Engineer: The target is an acyl carrier protein from Actinomycetes.

Target sequence: MTGKSIGHDREELIRQRVADIWREVLTVSGDQPDATFFELSGDSVAAVRIVSRIEEDLDVLIDVGDIFEDDPTLASLTDSVLHRTTSPAHG

Starting binder: SELREEIREDIRRLRELIRYLERLLAGEISDEEFREAWREFFGGRGFYLMFRRLLDNIDEELSEEEKEAVEEFAELFDEFLRKFREWKRRR

Folding the sequences together gives this model.
């Protein structure tokens, strides 16, 4: 066990939870791991629900406008959430 | 109601943002002018918190007229997103 196991547990929780939220809101089945928000037919309701669920489940604030501007993949959204978790002064 | 008036005001602001985007697509304004309109609309958390609240309560607390206004807003917003995605593809 490394001295960073607590950080890895939090990171694994974030990865798992963001993936669950993404798939549930965007109704992903037989997924394309590289598909973007708009490629999965993301709309205004989906963006608000994703941001709301991330805040509720993970206590991380994502700007909804950034979802539209960035058109993220699951991976890039997850990276954004992880980055905000490591920068608490930003919140 | 006060809520209906708030939704209608948000519809007006969104129509204005769409007009800015249409002018951007037509080459009539600069990217910087559009970015200012974007920040006025998405800046802060006011828009997000309003839309989140409306979606959370749509089945329980909204009159038929309020539900219609929320649906109109969401449809208009999705029209905006389609045009916004078109602009990003052209850049």
């Amino acid at each position: 066990m490394t001295g960073k196991s607590i950080g890895h547990d939090r990171e694994e929780l974030i990865r798992q939870r963001v993936a669950d939220i993404w798939r549930e809101v965007l109704t992903v089945s037989g997924d394309q791991p590289d598909a973007t928000f708009f490629e999965l037919s993301g709309d205004s309701v989906a963006a608000v629900r994703i941001v709301s669920r991330i805040e509720e489940d993970l206590d991380v604030l994502i700007d909804v406008g950034d979802i539209f501007e960035d058109d993220p993949t699951l991976a890039s959204l997850t990276d954004s959430v992880l980055h905000r978790t490591t920068s608490p002064a930003h919140g | 109601s006060e809520l209906r008036e708030e939704i209608r005001e948000d519809i007006r602001r969104l129509r204005e943002l769409i007009r800015y985007l249409e002018r951007l697509l037509a080459g009539e304004i600069s990217d910087e002018e559009f970015r200012e309109a974007w920040r006025e609309f998405f800046g802060g958390r006011g828009f997000y918190l309003m839309f989140r609240r409306l979606l959370d309560n749509i089945d329980e607390e909204l009159s038929e007229e309020e539900k219609e206004a929320v649906e109109e807003f969401a449809e208009l917003f999705d029209e905006f997103l389609r045009k916004f995605r078109e602009w990003k593809r052209r850049r």

Analyst: All structures and outcomes here come from computational predictions, not measurements.

Engineer: Hypothetically, would F77W with L81Y make the binder better or worse?

Analyst: Far worse, the model predicts. On binder helix 4, F77 touches target S44 and F68, while L81 nestles among target F38, D43, S44 and F68. Larger rings may crowd this patch, but the variant cannot be placed reliably.

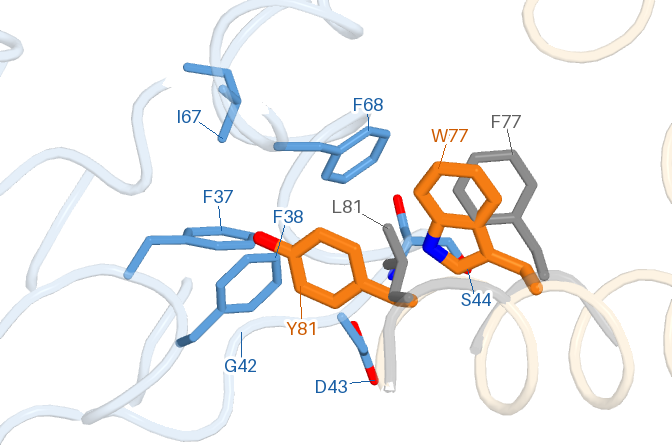
F77W and L81Y overlaid on the earlier pose near target F38, S44 and F68, with old side chains gray, new ones orange and target residues blue. Throughout, dashed lines are the polar contacts of just the one model drawn; the description keeps to bonds found in a majority of the models.

Engineer: Does the F77Y, R85Q variant show enhanced predicted affinity?

Analyst: No, greatly diminished, with no dependable pose. Tyrosine adds a hydroxyl near target F68, and glutamine shortens the helix 4 side chain lying against target F38. Either could be responsible.

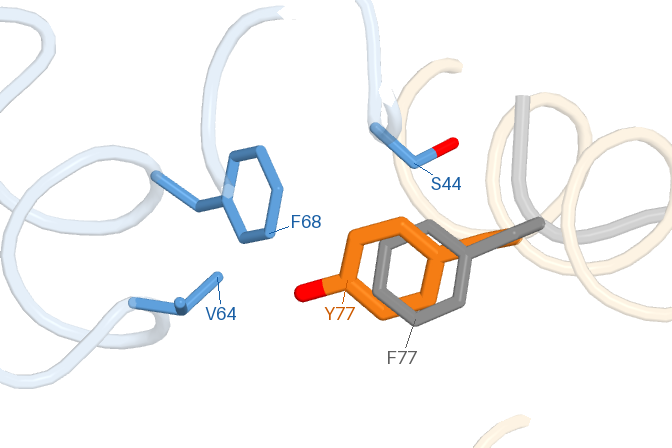
F77Y beside target S44, V64 and F68.

Engineer: Could F42W, R52E and D78L weaken the interaction?

Analyst: Yes, a large loss is predicted, and the docking becomes uncertain. Binder R52, on helix 3, pairs with target E55, which glutamate would probably repel. But the design also enlarges helix 2's F42 against target G65 and F68, and removes helix 4's charge near target D43.

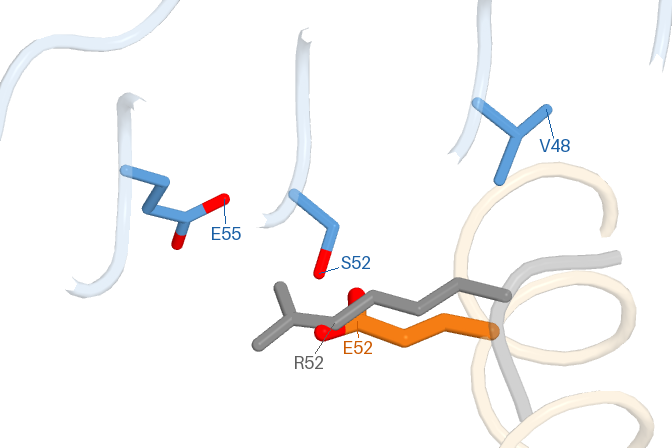
R52E overlaid on the earlier pose, near target V48, S52 and E55.

Engineer: Is R45K with R52L likely to strengthen binding?

Analyst: No, it probably weakens it. Both helix 3 arginines lose their salt bridges to target E55: lysine finds no lasting partner, and leucine meets target V48. The pose shifts, and although binder R53 takes over E55, binder Y48 loses target V48 and V51.

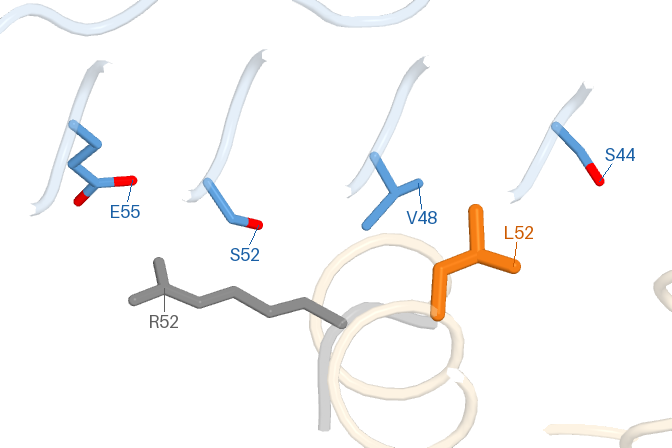
R52L with target V48, S52 and E55.

Engineer: If we introduce L55H and L81F, should we expect improvement?

Analyst: No, expect a steep decline, with no trustworthy pose. Binder L55, on helix 3, covers target V45 and V48, a greasy surface that may suit polar histidine poorly. Phenylalanine also adds bulk between target F38 and F68.

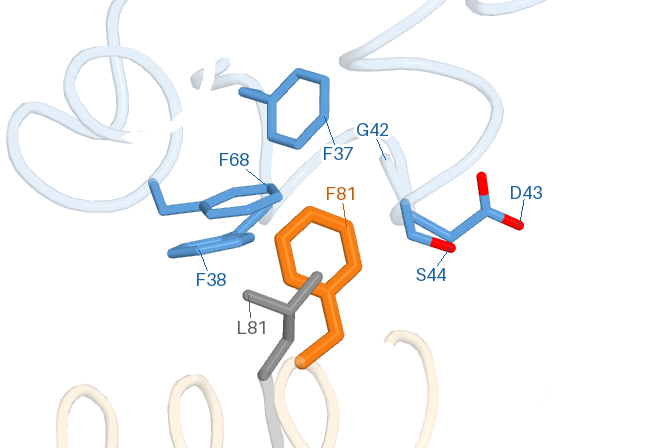
L81F near target F38, D43, S44 and F68.

Engineer: Is the L81V, R85Y variant worse than the working design?

Analyst: Yes, far worse in prediction, and its placement is unresolved. Both positions normally touch target F38. Valine may be too short, or tyrosine too rigid to replace arginine's flexible chain.

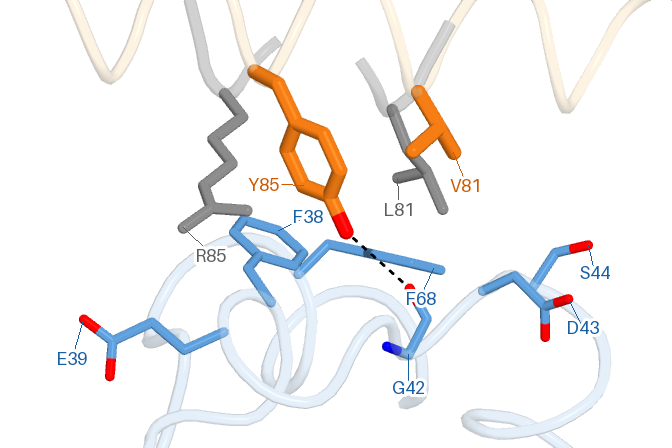
L81V and R85Y around target F38, D43 and F68.

Engineer: Would F42S, D78N and K88R together help or hurt?

Analyst: They are predicted to hurt badly, leaving no credible pose. Serine removes the ring against target G65 and F68, asparagine neutralizes the charge near target D43, and arginine replaces the helix 4 lysine bonded to target E69's backbone. Their effects cannot be separated.

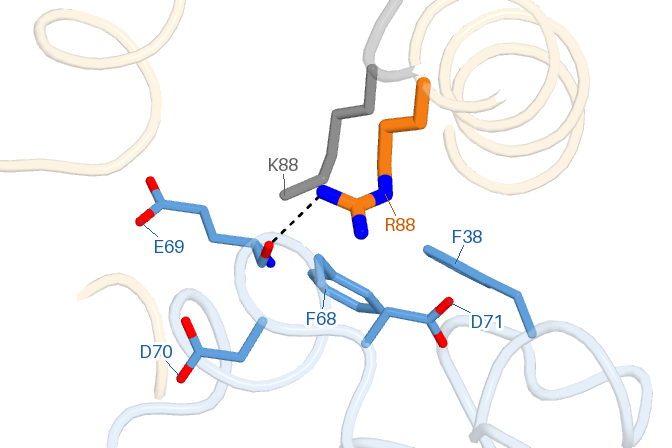
K88R near target F68, E69 and D70.

Engineer: Does F42R with F77T enhance the computed affinity?

Analyst: No, it drops sharply, and no binding arrangement is convincing. Two rings touching target F68 become charged or polar, plausibly stripping away its hydrophobic cover.

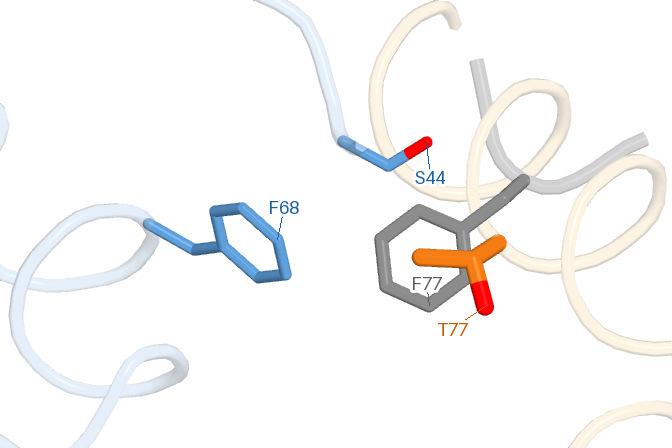
F77T beside target S44 and F68.

Engineer: Could E40D and R52K weaken the interaction?

Analyst: Unlikely; they are predicted to strengthen it, and this becomes the working design. Binder K52 still touches target S52 but pairs with target E56 instead of E55. Unlike glutamate or leucine, it stays positive beside these acids, which may matter. Helix 2's position 40 has no lasting contact either way, though it could contribute.

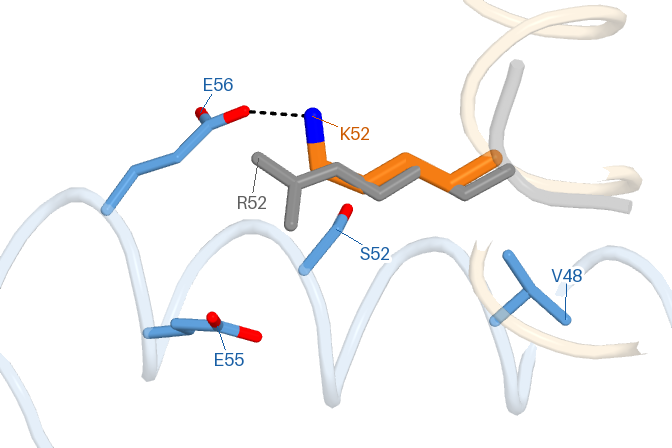
R52K with target S52, E55 and E56.

Engineer: Is F51L with L81I likely to strengthen binding?

Analyst: No, it probably weakens it greatly. On binder helix 3, position 51 keeps target V48 but loses S44. Binder I81 keeps target F38 and F68 but loses D43 and S44. Shape seems to count, since both replacements remain hydrophobic.

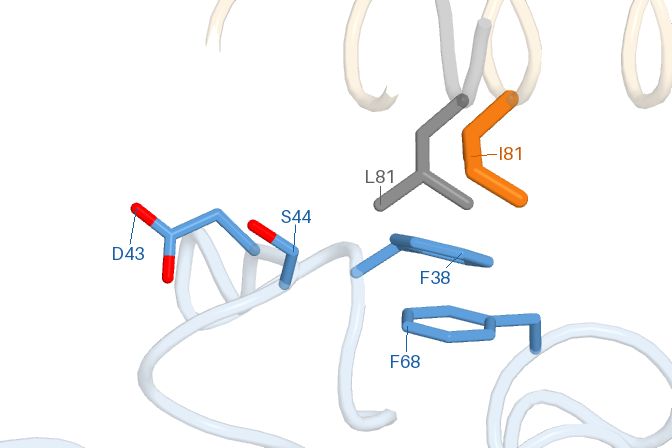
L81I among target F38, D43, S44 and F68.

Engineer: With I58F and A69L, should we expect improvement?

Analyst: Yes, improvement is expected, and both edits join the working design. These positions, on binder helices 3 and 4, have no persistent target contact before or after. The larger side chains might firm up the binder's fold, but the contacts don't explain the gain.

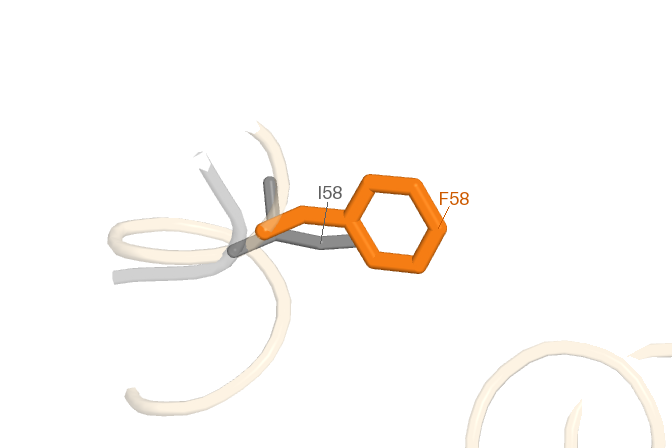
I58F, with no target residue close enough to draw.

Engineer: Is the D10A, E61M, F77V variant worse than the working design?

Analyst: No, it is predicted to be better, and all three carry forward. Binder V77 keeps target S44 and gives up F68, while binder F47 gains F68 and W38 gains target E69. The smaller side chain may let its neighbours settle differently. However, the edits on helices 1 and 3, away from the target, could equally be responsible.

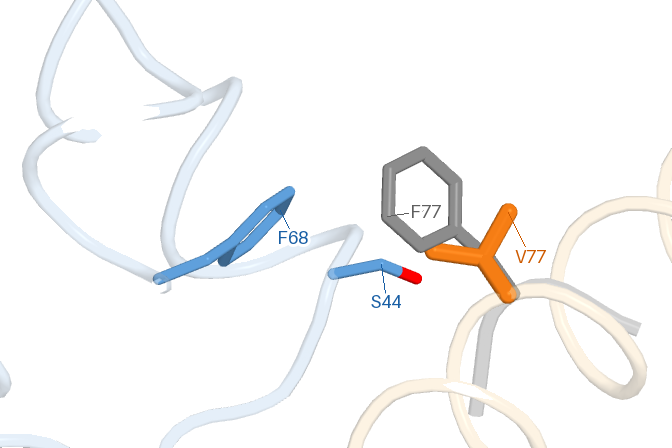
F77V beside target S44 and F68.

Engineer: Hypothetically, would R45S and L55I make it better or worse?

Analyst: Neither, by prediction, so the working design stays. Isoleucine covers target V45 and V48 as leucine does. Serine gives up the salt bridge to target E55, suggesting that bridge is dispensable here.

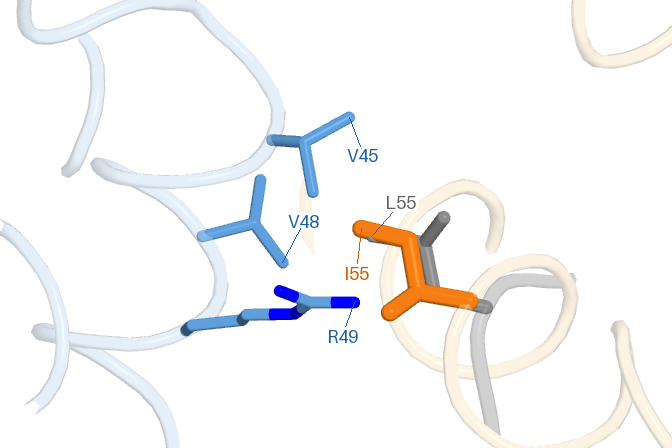
L55I against target V45, V48 and R49.

Engineer: Does the R35Y, D78R variant show enhanced predicted affinity?

Analyst: No, diminished. On binder helix 2, tyrosine trades a salt bridge with target E69 for a hydrogen bond and packing. Binder D78, despite lying near negative target D43, hydrogen-bonds to target S44's side chain and backbone in the working design. Arginine holds no contact, so removing that repulsion may cost more than it saves.

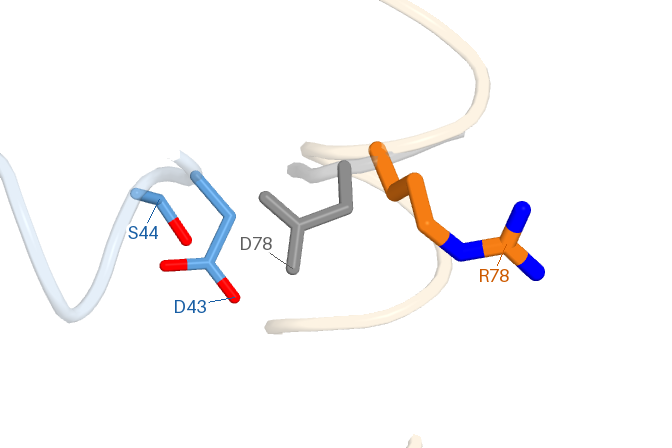
D78R near target D43 and S44.

Engineer: Could L55H with R85K weaken the interaction?

Analyst: Yes, it likely weakens it severely. Binder H55 only grazes target V45 and loses V48, while K85 still reaches target F38. Binder Y48 also loses its bond to target S52's backbone. Histidine is the likelier cause, though it is not isolated.

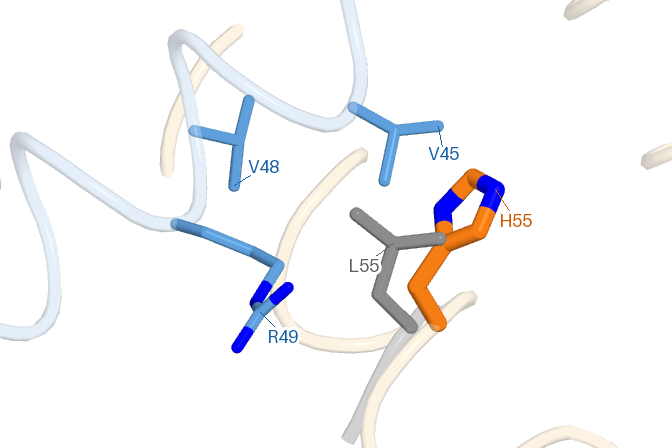
L55H near target V45, V48 and R49.

Engineer: Is D78W with L81Y likely to strengthen binding?

Analyst: No, the prediction is much weaker. Tryptophan lies against target F38 and D43 but forfeits the aspartate's hydrogen bonds to target S44. Tyrosine keeps target F68 and loses F38, and binder K88 releases target E69's backbone. The added bulk apparently fits poorly.

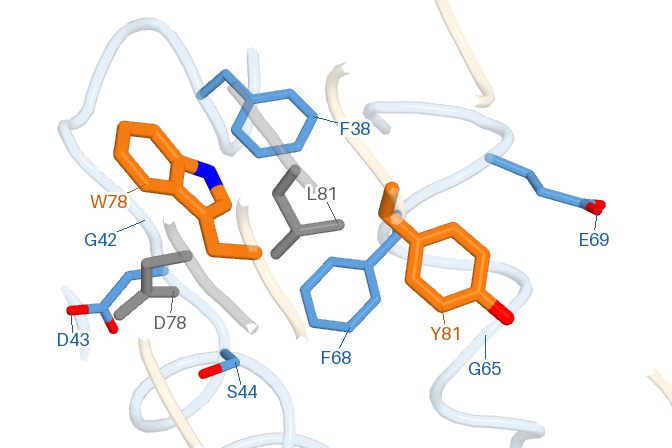
D78W and L81Y near target F38, D43, S44 and F68.

Engineer: If we introduce L55K, V77K and L81I, should the binder improve?

Analyst: No, expect a large decline, with no reliable docking. Lysines replace hydrophobic side chains facing target V45, V48 and S44, where burying charge would probably be costly. Isoleucine also reshapes the contact with target F38 and F68.

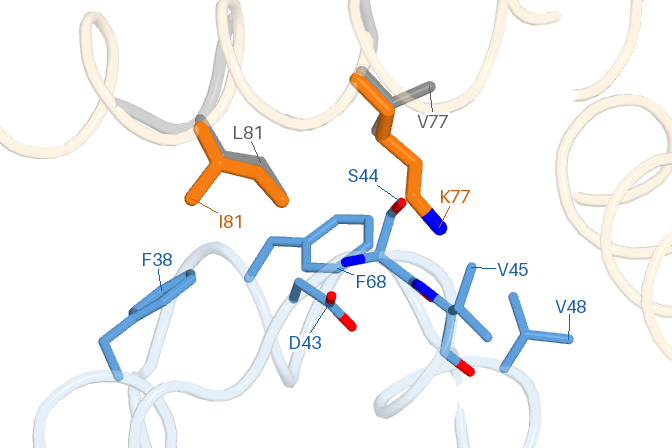
L81I and V77K overlaid on the earlier pose, near target F38, S44 and F68.

Engineer: Is the Y48M, V77F, F84H variant worse than the working design?

Analyst: No, they're predicted to be comparable, so nothing carries forward. On binder helix 3, methionine trades tyrosine's contacts with target V48, V51, S52 and E55 for V64. Binder F77 touches target S44 as valine does, and helix 4's H84 only brushes target E69. Binder F42 gains target V64 and G65, which may compensate.

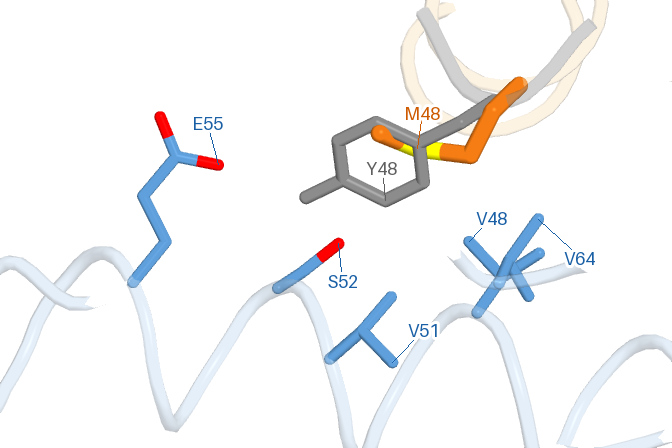
Y48M among target V48, V51, S52, E55 and V64.

Engineer: Which design is best overall?

Analyst: The one carrying D10A, E40D, R52K, I58F, E61M, A69L and F77V. It is predicted to bind far better than the start, with a confidently modelled interface.

Final binder: SELREEIREAIRRLRELIRYLERLLAGEISDEEFREAWRDFFGGRGFYLMFKRLLDNFDEMLSEEEKELVEEFAELVDEFLRKFREWKRRR

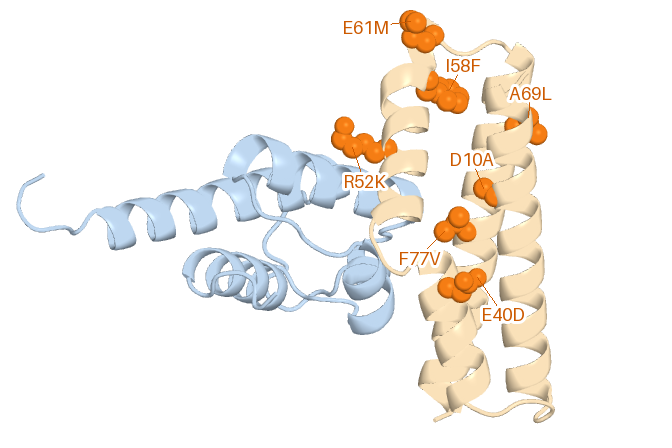
The final complex, with the target pale blue, the binder pale orange and changed side chains as orange spheres.

Engineer: What does this target want from a binder?

Analyst: The predictions favor hydrophobic cover, though edits always come in groups, so individual preferences are inferences. Binder W38, F42, F47 and L81 surround target F68, with L81 and R85 reaching target F38. Binder Y48, F51 and L55 cover target V48 and its neighbours. Leucine looks best at binder 81, leucine or isoleucine suits 55, and valine or phenylalanine suits 77.

For polar contacts, they favor aspartate at binder 78 for target S44, a positive side chain at 52 near target E55 and E56, and binder R35 and K88 for target E69. Binder 45, 48 and 84 appear more tolerant, and positions outside the interface are worth exploring.

The predictions disfavor designs that put histidine or lysine at binder 55, put polar or larger side chains at 77, or replace F42, D78 or L81.